# Fitting a minibinder to a bacterial PPC domain protein

The target is a bacterial protein containing a PPC domain, and the sequence here may be just one domain of it. The binding site spans a glutamate-rich helix, the loop that follows it, and neighbouring strands and turns.

Target sequence: MKYIKQEECYLIRLYKDEDLFSALEEFAVAEELSAGMLKGIGALKEVELGFYHLETKTYDRKEFNGDFELLSLDGNLSYLDGRPFFHIHTVLGDEDFSCKGGHLFRAKVAVTTEIYFFPITQRIERKMDEEIGLNLLSLPEAFSRCGIKG

The starting design is a helical minibinder of 86 residues: NEEEQREKNREFLLFLLRVLARAAERGRDIDRMIPQFEWLYERYIENNPEADTPEFAERFRSYMEEARAAKGDAAAIRRLVERAGQ

Predicted complex (target, then binder):
């Protein structure tokens, strides 16, 4: 086994009954974060998942009441209309060990949620893509580590 | 239209104030967060040019001044949220 120590990320613990998105939005503003990625595990409740239909440009959304194991939380931070925007997809485990997943619209912490956040210094915004019908990442033509000031 | 833009402006202000209220409830240093709101406001105006009015600028500034004056008092900030939502 081999490993390295790093101090360039955040480890976040969310407590029971916290609203996931509200907590992450507060974190992003408080720490003046420009963008980044996150991964997490834990337990969620009061979950709303979505599936995007490109042909109709609409989401199917479904609410799930009950407690779920958070098997995978994967997402990124960018900005939409001056607000932090956490784009998150998730996989949940049910008590019978079946799984469900999708685009995460809403959740509360059921027991605990533990998240690593890896920031980048580039401010990244989202803009409407009319062909897709979603606010997608708007990336600069050239990305340079020497050109990023943060 | 003007009514849609007015509602959008209100929702933007509500977002900022709700973030502050939750931060104050957790004992966070909200004075540090308020300068960041000026950056968020600039991004909002850039993406919503119809919001770039003296009236909205004054409303934003007034709420930021009141939020600073609250000095982390969560109850005071919650009252700002209520007022912004009317």
């Amino acid at each position: 086994m081999k490993y390295i120590k790093q101090e360039e990320c955040y480890l976040i613990r969310l407590y029971k009954d916290e609203d996931l998105f509200s907590a992450l939005e507060e974190f992003a503003v408080a720490e003046e974060l420009s963008a980044g990625m996150l991964k997490g595990i834990g337990a969620l409740k009061e979950v709303e998942l979505g599936f995007y239909h490109l042909e109709t440009k609409t989401y199917d959304r479904k609410e799930f009441n009950g407690d779920f194991e958070l098997l995978s939380l994967d997402g990124n931070l960018s900005y939409l209309d001056g607000r932090p925007f956490f784009h998150i997809h998730t996989v949940l485990g049910d008590e019978d060990f079946s799984c469900k997943g999708g685009h995460l619209f809403r959740a509360k912490v059921a027991v605990t949620t533990e998240i690593y956040f890896f920031p980048i210094t580039q401010r990244i915004e989202r803009k409407m893509d009319e062909e897709i019908g979603l606010n997608l990442l708007s990336l600069p033509e050239a990305f340079s580590r020497c050109g990023i000031k943060g | 239209n003007e009514e849609e833009q007015r509602e959008k402006n209100r929702e933007f202000l509500l977002f900022l104030l709700r973030v502050l209220a939750r931060a104050a409830e957790r004992g966070r240093d909200i004075d540090r967060m308020i300068p960041q709101f000026e950056w968020l406001y600039e991004r909002y105006i850039e993406n919503n040019p119809e919001a770039d009015t003296p009236e909205f600028a004054e409303r934003f500034r007034s709420y930021m001044e009141e939020a600073r004056a609250a000095k982390g008092d969560a109850a005071a900030i919650r009252r700002l949220v209520e007022r912004a939502g009317q």

Nothing here is measured: every structure and every effect on binding is a computer prediction. Each mutant swaps one or more binder residues and is compared with the reference, the best design so far.

## The first helix and its neighbour

The first mutant has tryptophan in place of Phe15, leucine in place of Arg22 and proline in place of Asn47. Phe15 lies against the target's Glu25, Arg83 and Pro84, and Arg22 against its Ser22. Asn47, in the second helix, skims its Asp81, Gly82 and Glu125. The mutant is predicted to bind worse and cannot be placed reliably. Tryptophan may be too bulky, or proline may disturb the helix, but the effects cannot be separated.

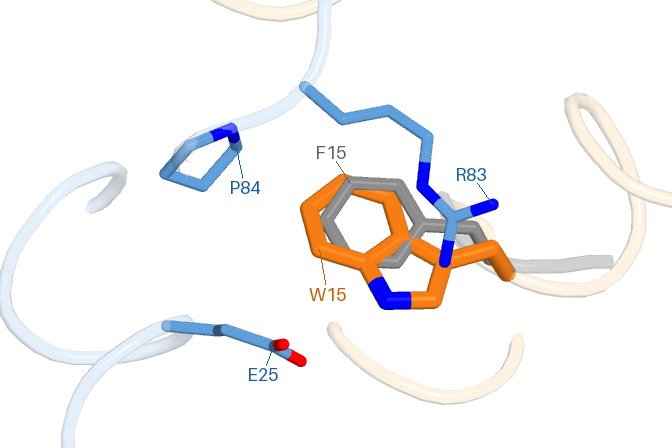
Tryptophan in place of Phe15, overlaid on the earlier pose near the target's Glu25, Arg83 and Pro84, with the old side chain gray, the new one orange and target residues blue. Only one of the repeated predictions is pictured each time, with dashes for its possible hydrogen bonds; a bond that most other predictions lack is treated as absent in the text.

Next come histidine in place of Ala23, tyrosine in place of Trp39 and asparagine in place of Leu40. Ala23 grazes the target's Glu26, Trp39 rests on its Tyr79 and Arg123, and Leu40 covers its Val29 and Tyr79. Predicted binding is worse, and the binder's position is uncertain. Shrinking the ring and making the leucine polar plausibly weakens a hydrophobic contact.

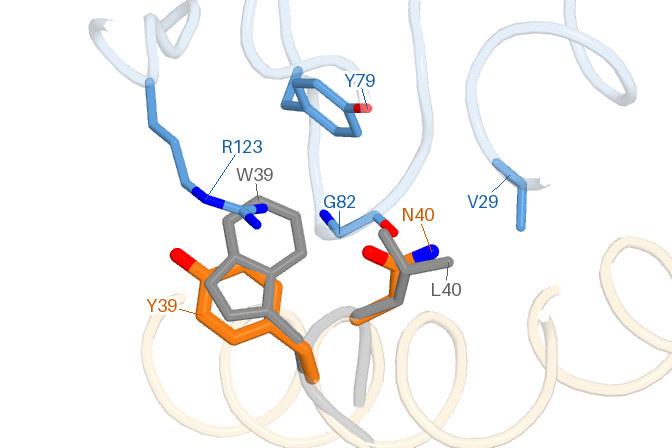
Tyrosine in place of Trp39 and asparagine in place of Leu40, overlaid on the earlier pose near the target's Val29, Tyr79 and Arg123.

A single swap puts lysine in place of Arg26, which forms salt bridges with the target's Glu18 and Glu26. This mutant is predicted to bind about as well. Lysine keeps only the Glu26 bridge, and the binder's Arg22 replaces its Arg28 as another partner for that glutamate. These nearby positive charges seem able to cover for one another. The starting design remains the reference.

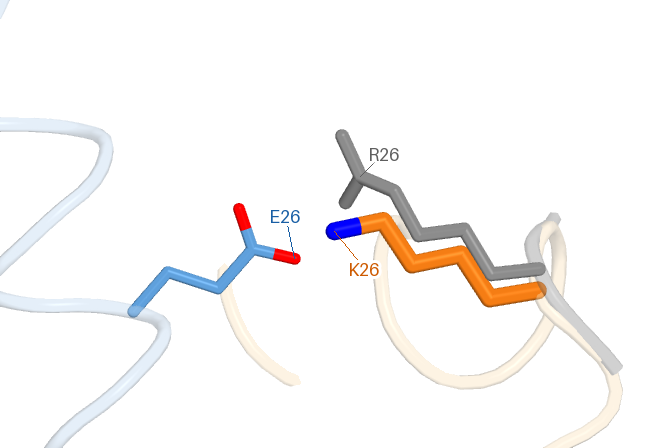
Lysine in place of Arg26 beside the target's Glu26, with the old binder overlaid on the new pose.

## Along the second helix

Now we put histidine in place of Gln36, leucine in place of Tyr44 and lysine in place of Ala76. Gln36 meets the target's Val29 and Glu32, Tyr44 meets its Asp81, and Ala76, in the fourth helix, has no lasting contact. The mutant is predicted to bind better and becomes the reference.

His36 and Leu44 keep their predecessors' partners, and Lys76 stays off the interface. The binder's Phe15 gains the target's Val29 and its Val19 gains the target's Ala30, while salt bridges rearrange. A closer fit on the target's helix may explain the gain, though no one swap can claim it.

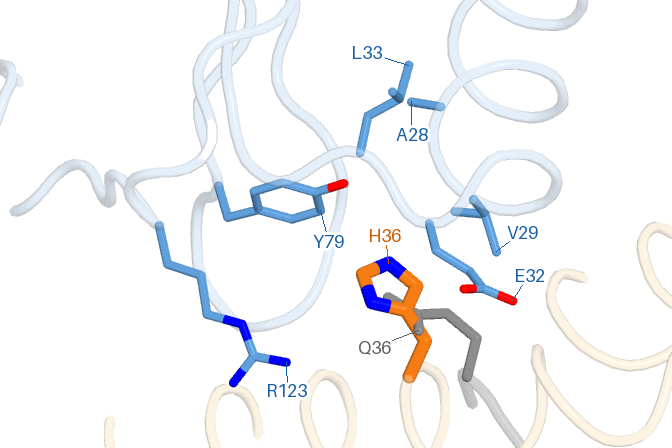
Histidine in place of Gln36, with the target's Val29, Glu32, Leu33 and Tyr79.

The next mutant carries proline in place of Leu16, glutamate in place of Arg32 and isoleucine in place of Arg43. Leu16 brushes the target's Val29, Arg32 brushes its Glu32, and Arg43 forms a salt bridge with its Glu125. Together the swaps are predicted to bind worse.

Ile43 reaches the target's Tyr79, Asp81, Gly82 and Glu125, but the bridge is gone. The binder's Glu46 now sits near that Glu125, and the new glutamate faces the target's Glu32. Repulsion is a likely cost, as is a proline within the first helix.

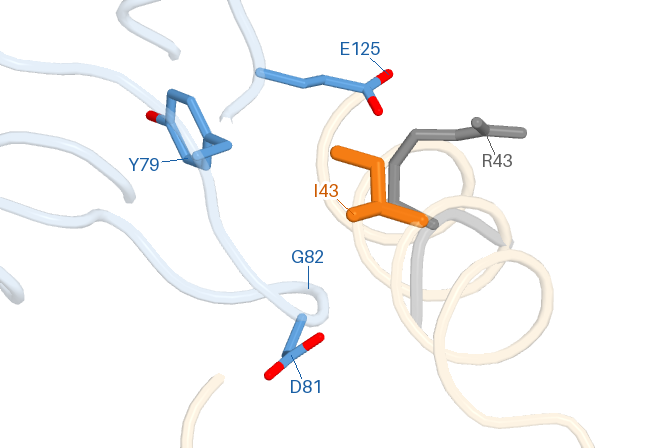
Isoleucine in place of Arg43, among the target's Tyr79, Asp81, Gly82 and Glu125.

What about phenylalanine in place of Asn47, which only skims the target's Asp81 and Glu125? It is predicted to bind far worse, with no dependable placement. This lone swap suggests that a large ring does not fit at this end of the helix.

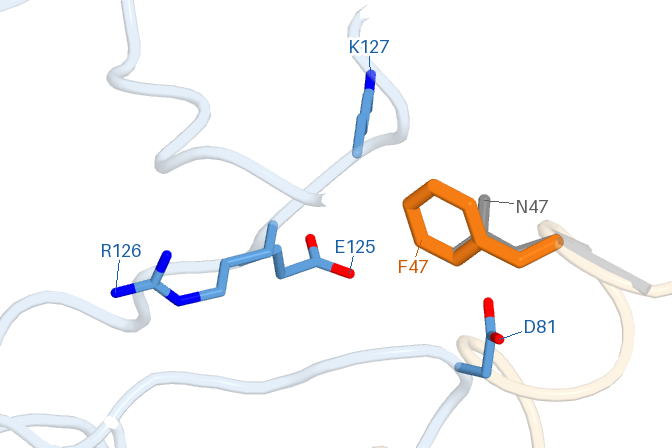
Phenylalanine in place of Asn47, near the target's Asp81, Glu125, Arg126 and Lys127.

Another mutant combines methionine in place of Phe15, lysine in place of Arg28 and isoleucine in place of Asn47. Phe15 contacts the target's Glu25, Val29 and Pro84. Arg28, in a loop, hydrogen-bonds to the backbone of the target's Ala30 and pairs with its Glu31, while Asn47 makes the same light contacts. The prediction is worse binding and an unresolved pose. Losing the flat ring or arginine's hydrogen-bonding reach could matter, so isoleucine cannot be judged alone.

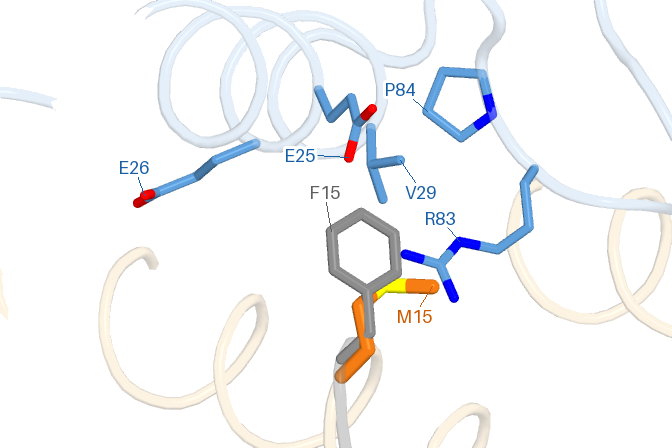
Methionine in place of Phe15, overlaid on the earlier pose near the target's Glu25, Val29, Arg83 and Pro84.

Then comes valine in place of Asn47, again at the edge of the target's Asp81 and Glu125. This mutant is predicted to bind better and takes over as the reference.

The pose shifts, and Val47 settles against the target's Arg123 and Glu125. The binder's Lys8 gains a salt bridge to the target's Asp81, and its Arg22 one to the target's Glu18, while its Val19 leaves the target's Val29 and Ala30. A compact nonpolar side chain probably fits against the carbon stems of these charged residues where phenylalanine cannot.

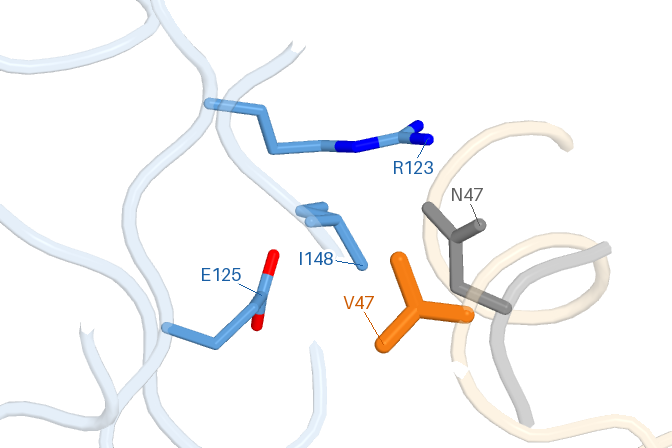
Valine in place of Asn47 near the target's Arg123, Glu125 and Ile148, with the old binder overlaid on the new pose.

## Across the face of both helices

We next put serine in place of Asn1, lysine in place of Arg22 and phenylalanine in place of Trp39. Asn1 has no regular partner. Arg22 bridges to the target's Glu18 and Glu26 and touches its Ser22 and Ala23, while Trp39 now leans on its Glu32. The mutant is predicted to bind far worse and finds no convincing pose. The two interface swaps are the likelier causes, since each trims a broad side chain.

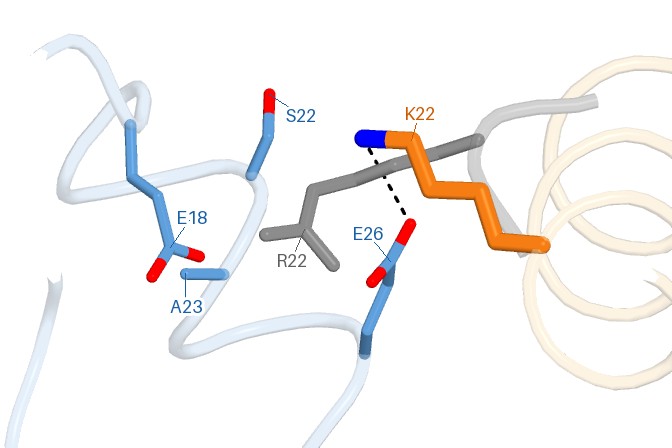
Lysine in place of Arg22, with the target's Glu18, Ser22, Ala23 and Glu26.

Phenylalanine in place of Trp39 is also tried with leucine in place of His36. Both old residues touch the target's Glu32. His36 hydrogen-bonds to it and to the backbone of the target's Ala30, while lying over Val29 and Ala30. Predicted binding is far worse, with the placement again in doubt. Leucine cannot make those hydrogen bonds, but the smaller ring at 39, shared with the previous mutant, is also a suspect.

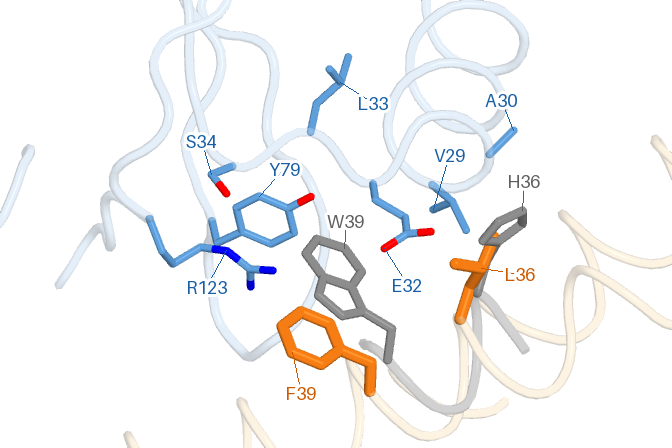
Leucine in place of His36 and phenylalanine in place of Trp39, near the target's Val29, Ala30, Glu32 and Tyr79.

A single swap puts phenylalanine in place of Leu44, which sits against the target's Gly82. It is predicted to bind worse. The ring contacts the target's Asp81 instead, the binder's Phe12 loses Gly82, and its Leu40 trades the target's Val29 for Pro84. An aromatic ring seems to suit this turn less well than leucine, which fits with the earlier gain when tyrosine was among the residues replaced.

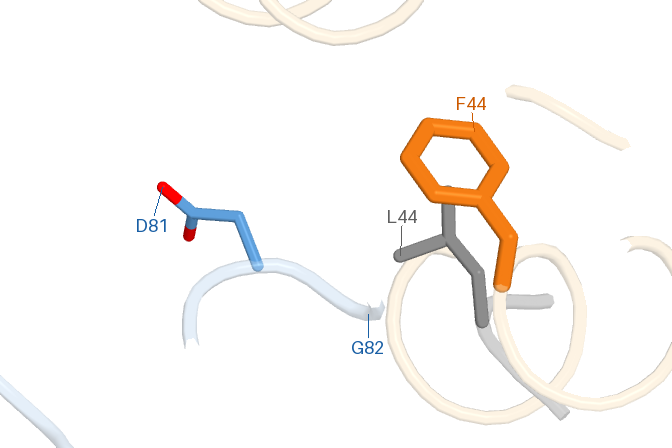
Phenylalanine in place of Leu44, beside the target's Asp81 and Gly82.

The following mutant has tyrosine in place of Phe12, arginine in place of Met33 and glutamate in place of Leu40. The old residues cover the target's Gly82, its Ala30, and its Val29 and Tyr79, respectively. This combination is predicted to bind far worse, and no trustworthy pose emerges. Each swap adds polarity to a nonpolar contact, and burying those groups is probably costly.

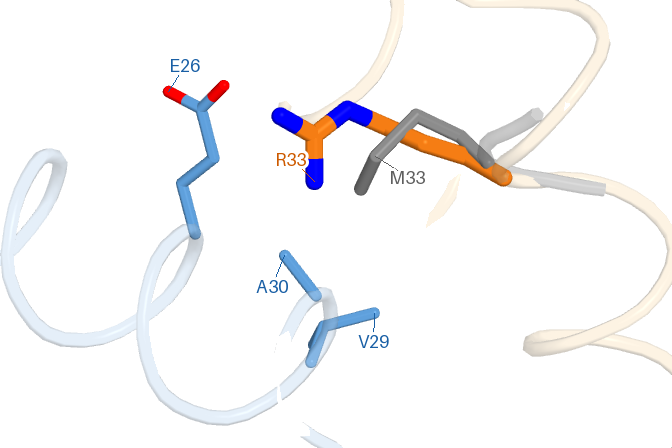
Arginine in place of Met33, overlaid on the earlier pose near the target's Glu26, Val29 and Ala30.

With histidine in place of Arg22, we revisit the residue that bridges the target's Glu18 and Glu26 and touches its Ser22 and Ala23. Predicted binding is essentially unchanged, and the reference stays. Histidine keeps the Ser22 and Ala23 contacts and hydrogen-bonds to Glu26, so the salt bridges from this position appear dispensable.

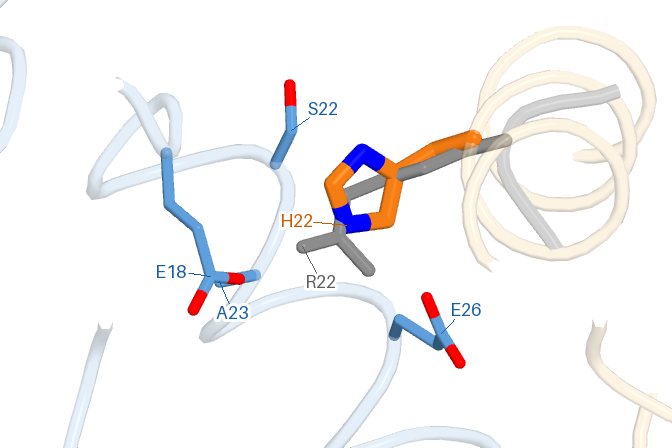
Histidine in place of Arg22, with the target's Glu18, Ser22, Ala23 and Glu26.

## The rim and the first helix

Here we have asparagine in place of Ala23, glycine in place of Pro35 and leucine in place of Phe37. Ala23 grazes the target's Glu26, Pro35 grazes its Glu32, and Phe37 rests on its Val29. The mutant is predicted to bind better, and all three swaps enter the reference.

Asn23 hydrogen-bonds to the target's Glu26, while Gly35 and Leu37 make only light contact. The binder's Arg22 and Arg26 both release the target's Glu18. The new hydrogen bond may help, as may removing a proline from the second helix, but neither is tested alone.

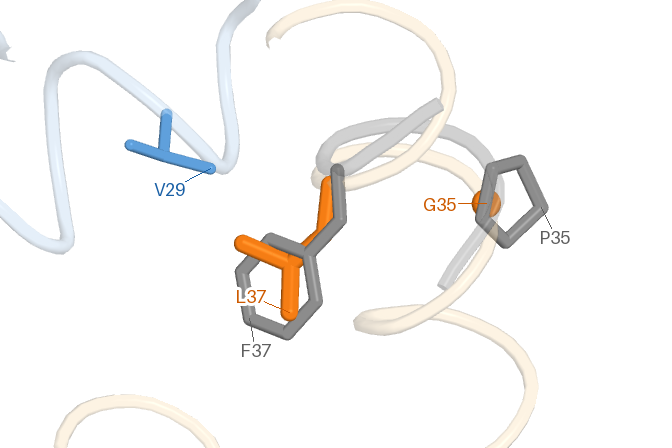
Leucine in place of Phe37 and glycine in place of Pro35, with the target's Val29.

Next are glutamine in place of Glu11 and lysine in place of Arg43. Glu11 lightly touches the target's Arg83, and Arg43 now presses against its Arg123, positive against positive. This pair is predicted to bind better and gives us a new reference.

Gln11 keeps its light contact, Lys43 only brushes the target's Arg123, and the binder's Glu46 loses a salt bridge to that arginine. Lysine is still positive, but being shorter it may ease the repulsion. Glutamine's contacts reveal little about its share.

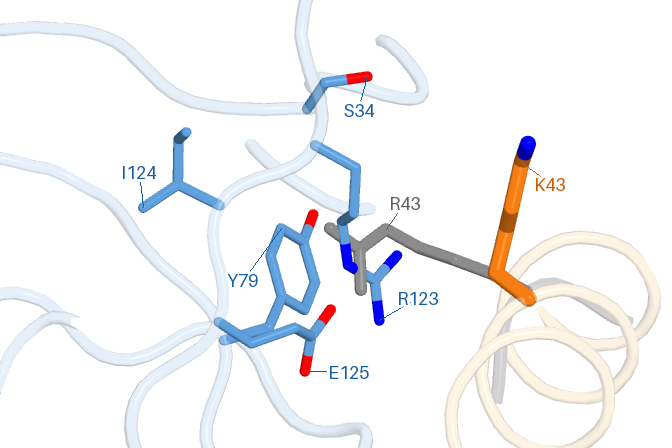
Lysine in place of Arg43, near the target's Tyr79, Arg123 and Glu125.

Back on the first helix, we put histidine in place of Lys8, threonine in place of Phe15 and methionine in place of Arg22. Lys8 pairs with the target's Asp81, Phe15 spans its Glu25, Val29, Arg83 and Pro84, and Arg22 touches its Ser22. The mutant is predicted to bind far worse.

It adopts a different pose, with His8 and Thr15 off the target and Met22 just reaching the target's Ala30 and Glu31. Losing a salt bridge and a central ring together probably leaves this helix without an anchor.

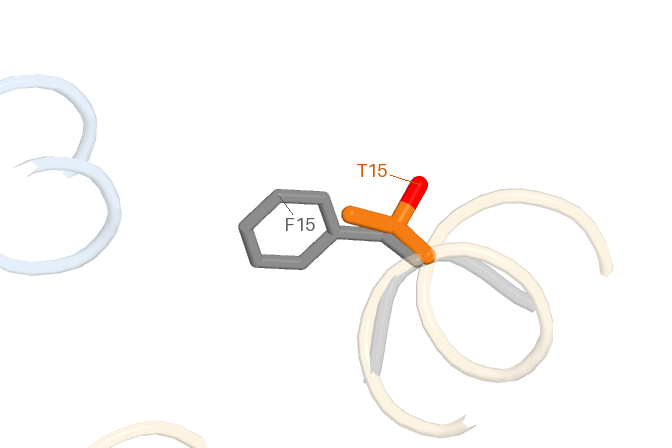
Threonine in place of Phe15, with the old binder overlaid on the new pose and no target residue close enough to draw.

## What the target wants

The best design is the reference that gained Gln11 and Lys43, and it also carries Asn23, Gly35, His36, Leu37, Leu44, Val47 and Lys76. It is predicted to bind far better than the start, with a confidently modelled interface.

Final sequence: NEEEQREKNRQFLLFLLRVLARNAERGRDIDRMIGHLEWLYEKLIEVNPEADTPEFAERFRSYMEEARAAKGDAAKIRRLVERAGQ

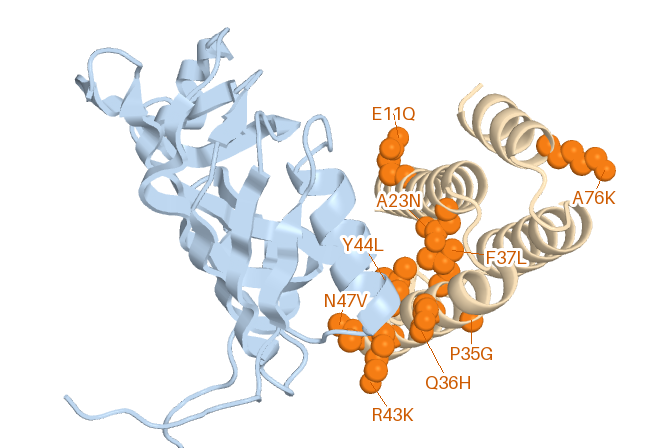
The final complex, with the target pale blue, the binder pale orange and side chains that differ from the start as orange spheres.

The predictions favor a nonpolar centre. Binder Phe15 lies across the target's Glu25, Val29, Arg83 and Pro84, Leu40 meets its Tyr79, and Phe12 and Leu44 cover its Gly82. Trp39 rests on the target's Glu32. Every mutant altering binder position 15, 39 or 40 is predicted to bind worse, though each also carries other swaps.

Around that centre, the predictions favor hydrogen-bond donors and positive charges facing the target's acids: Lys8 for Asp81, Asn23 and Arg28 for Glu26, and His36 for Glu32 and the Ala30 backbone. Binder position 22 accepts arginine or histidine, and 26 arginine or lysine.

The clearest evidence, from single swaps, favors valine at binder position 47 and leucine at 44, and argues against phenylalanine at either. More tentatively, the predictions favor avoiding prolines within the contact helices, polar groups at position 40, and like charges close to the target's Glu32, Glu125 or Arg123.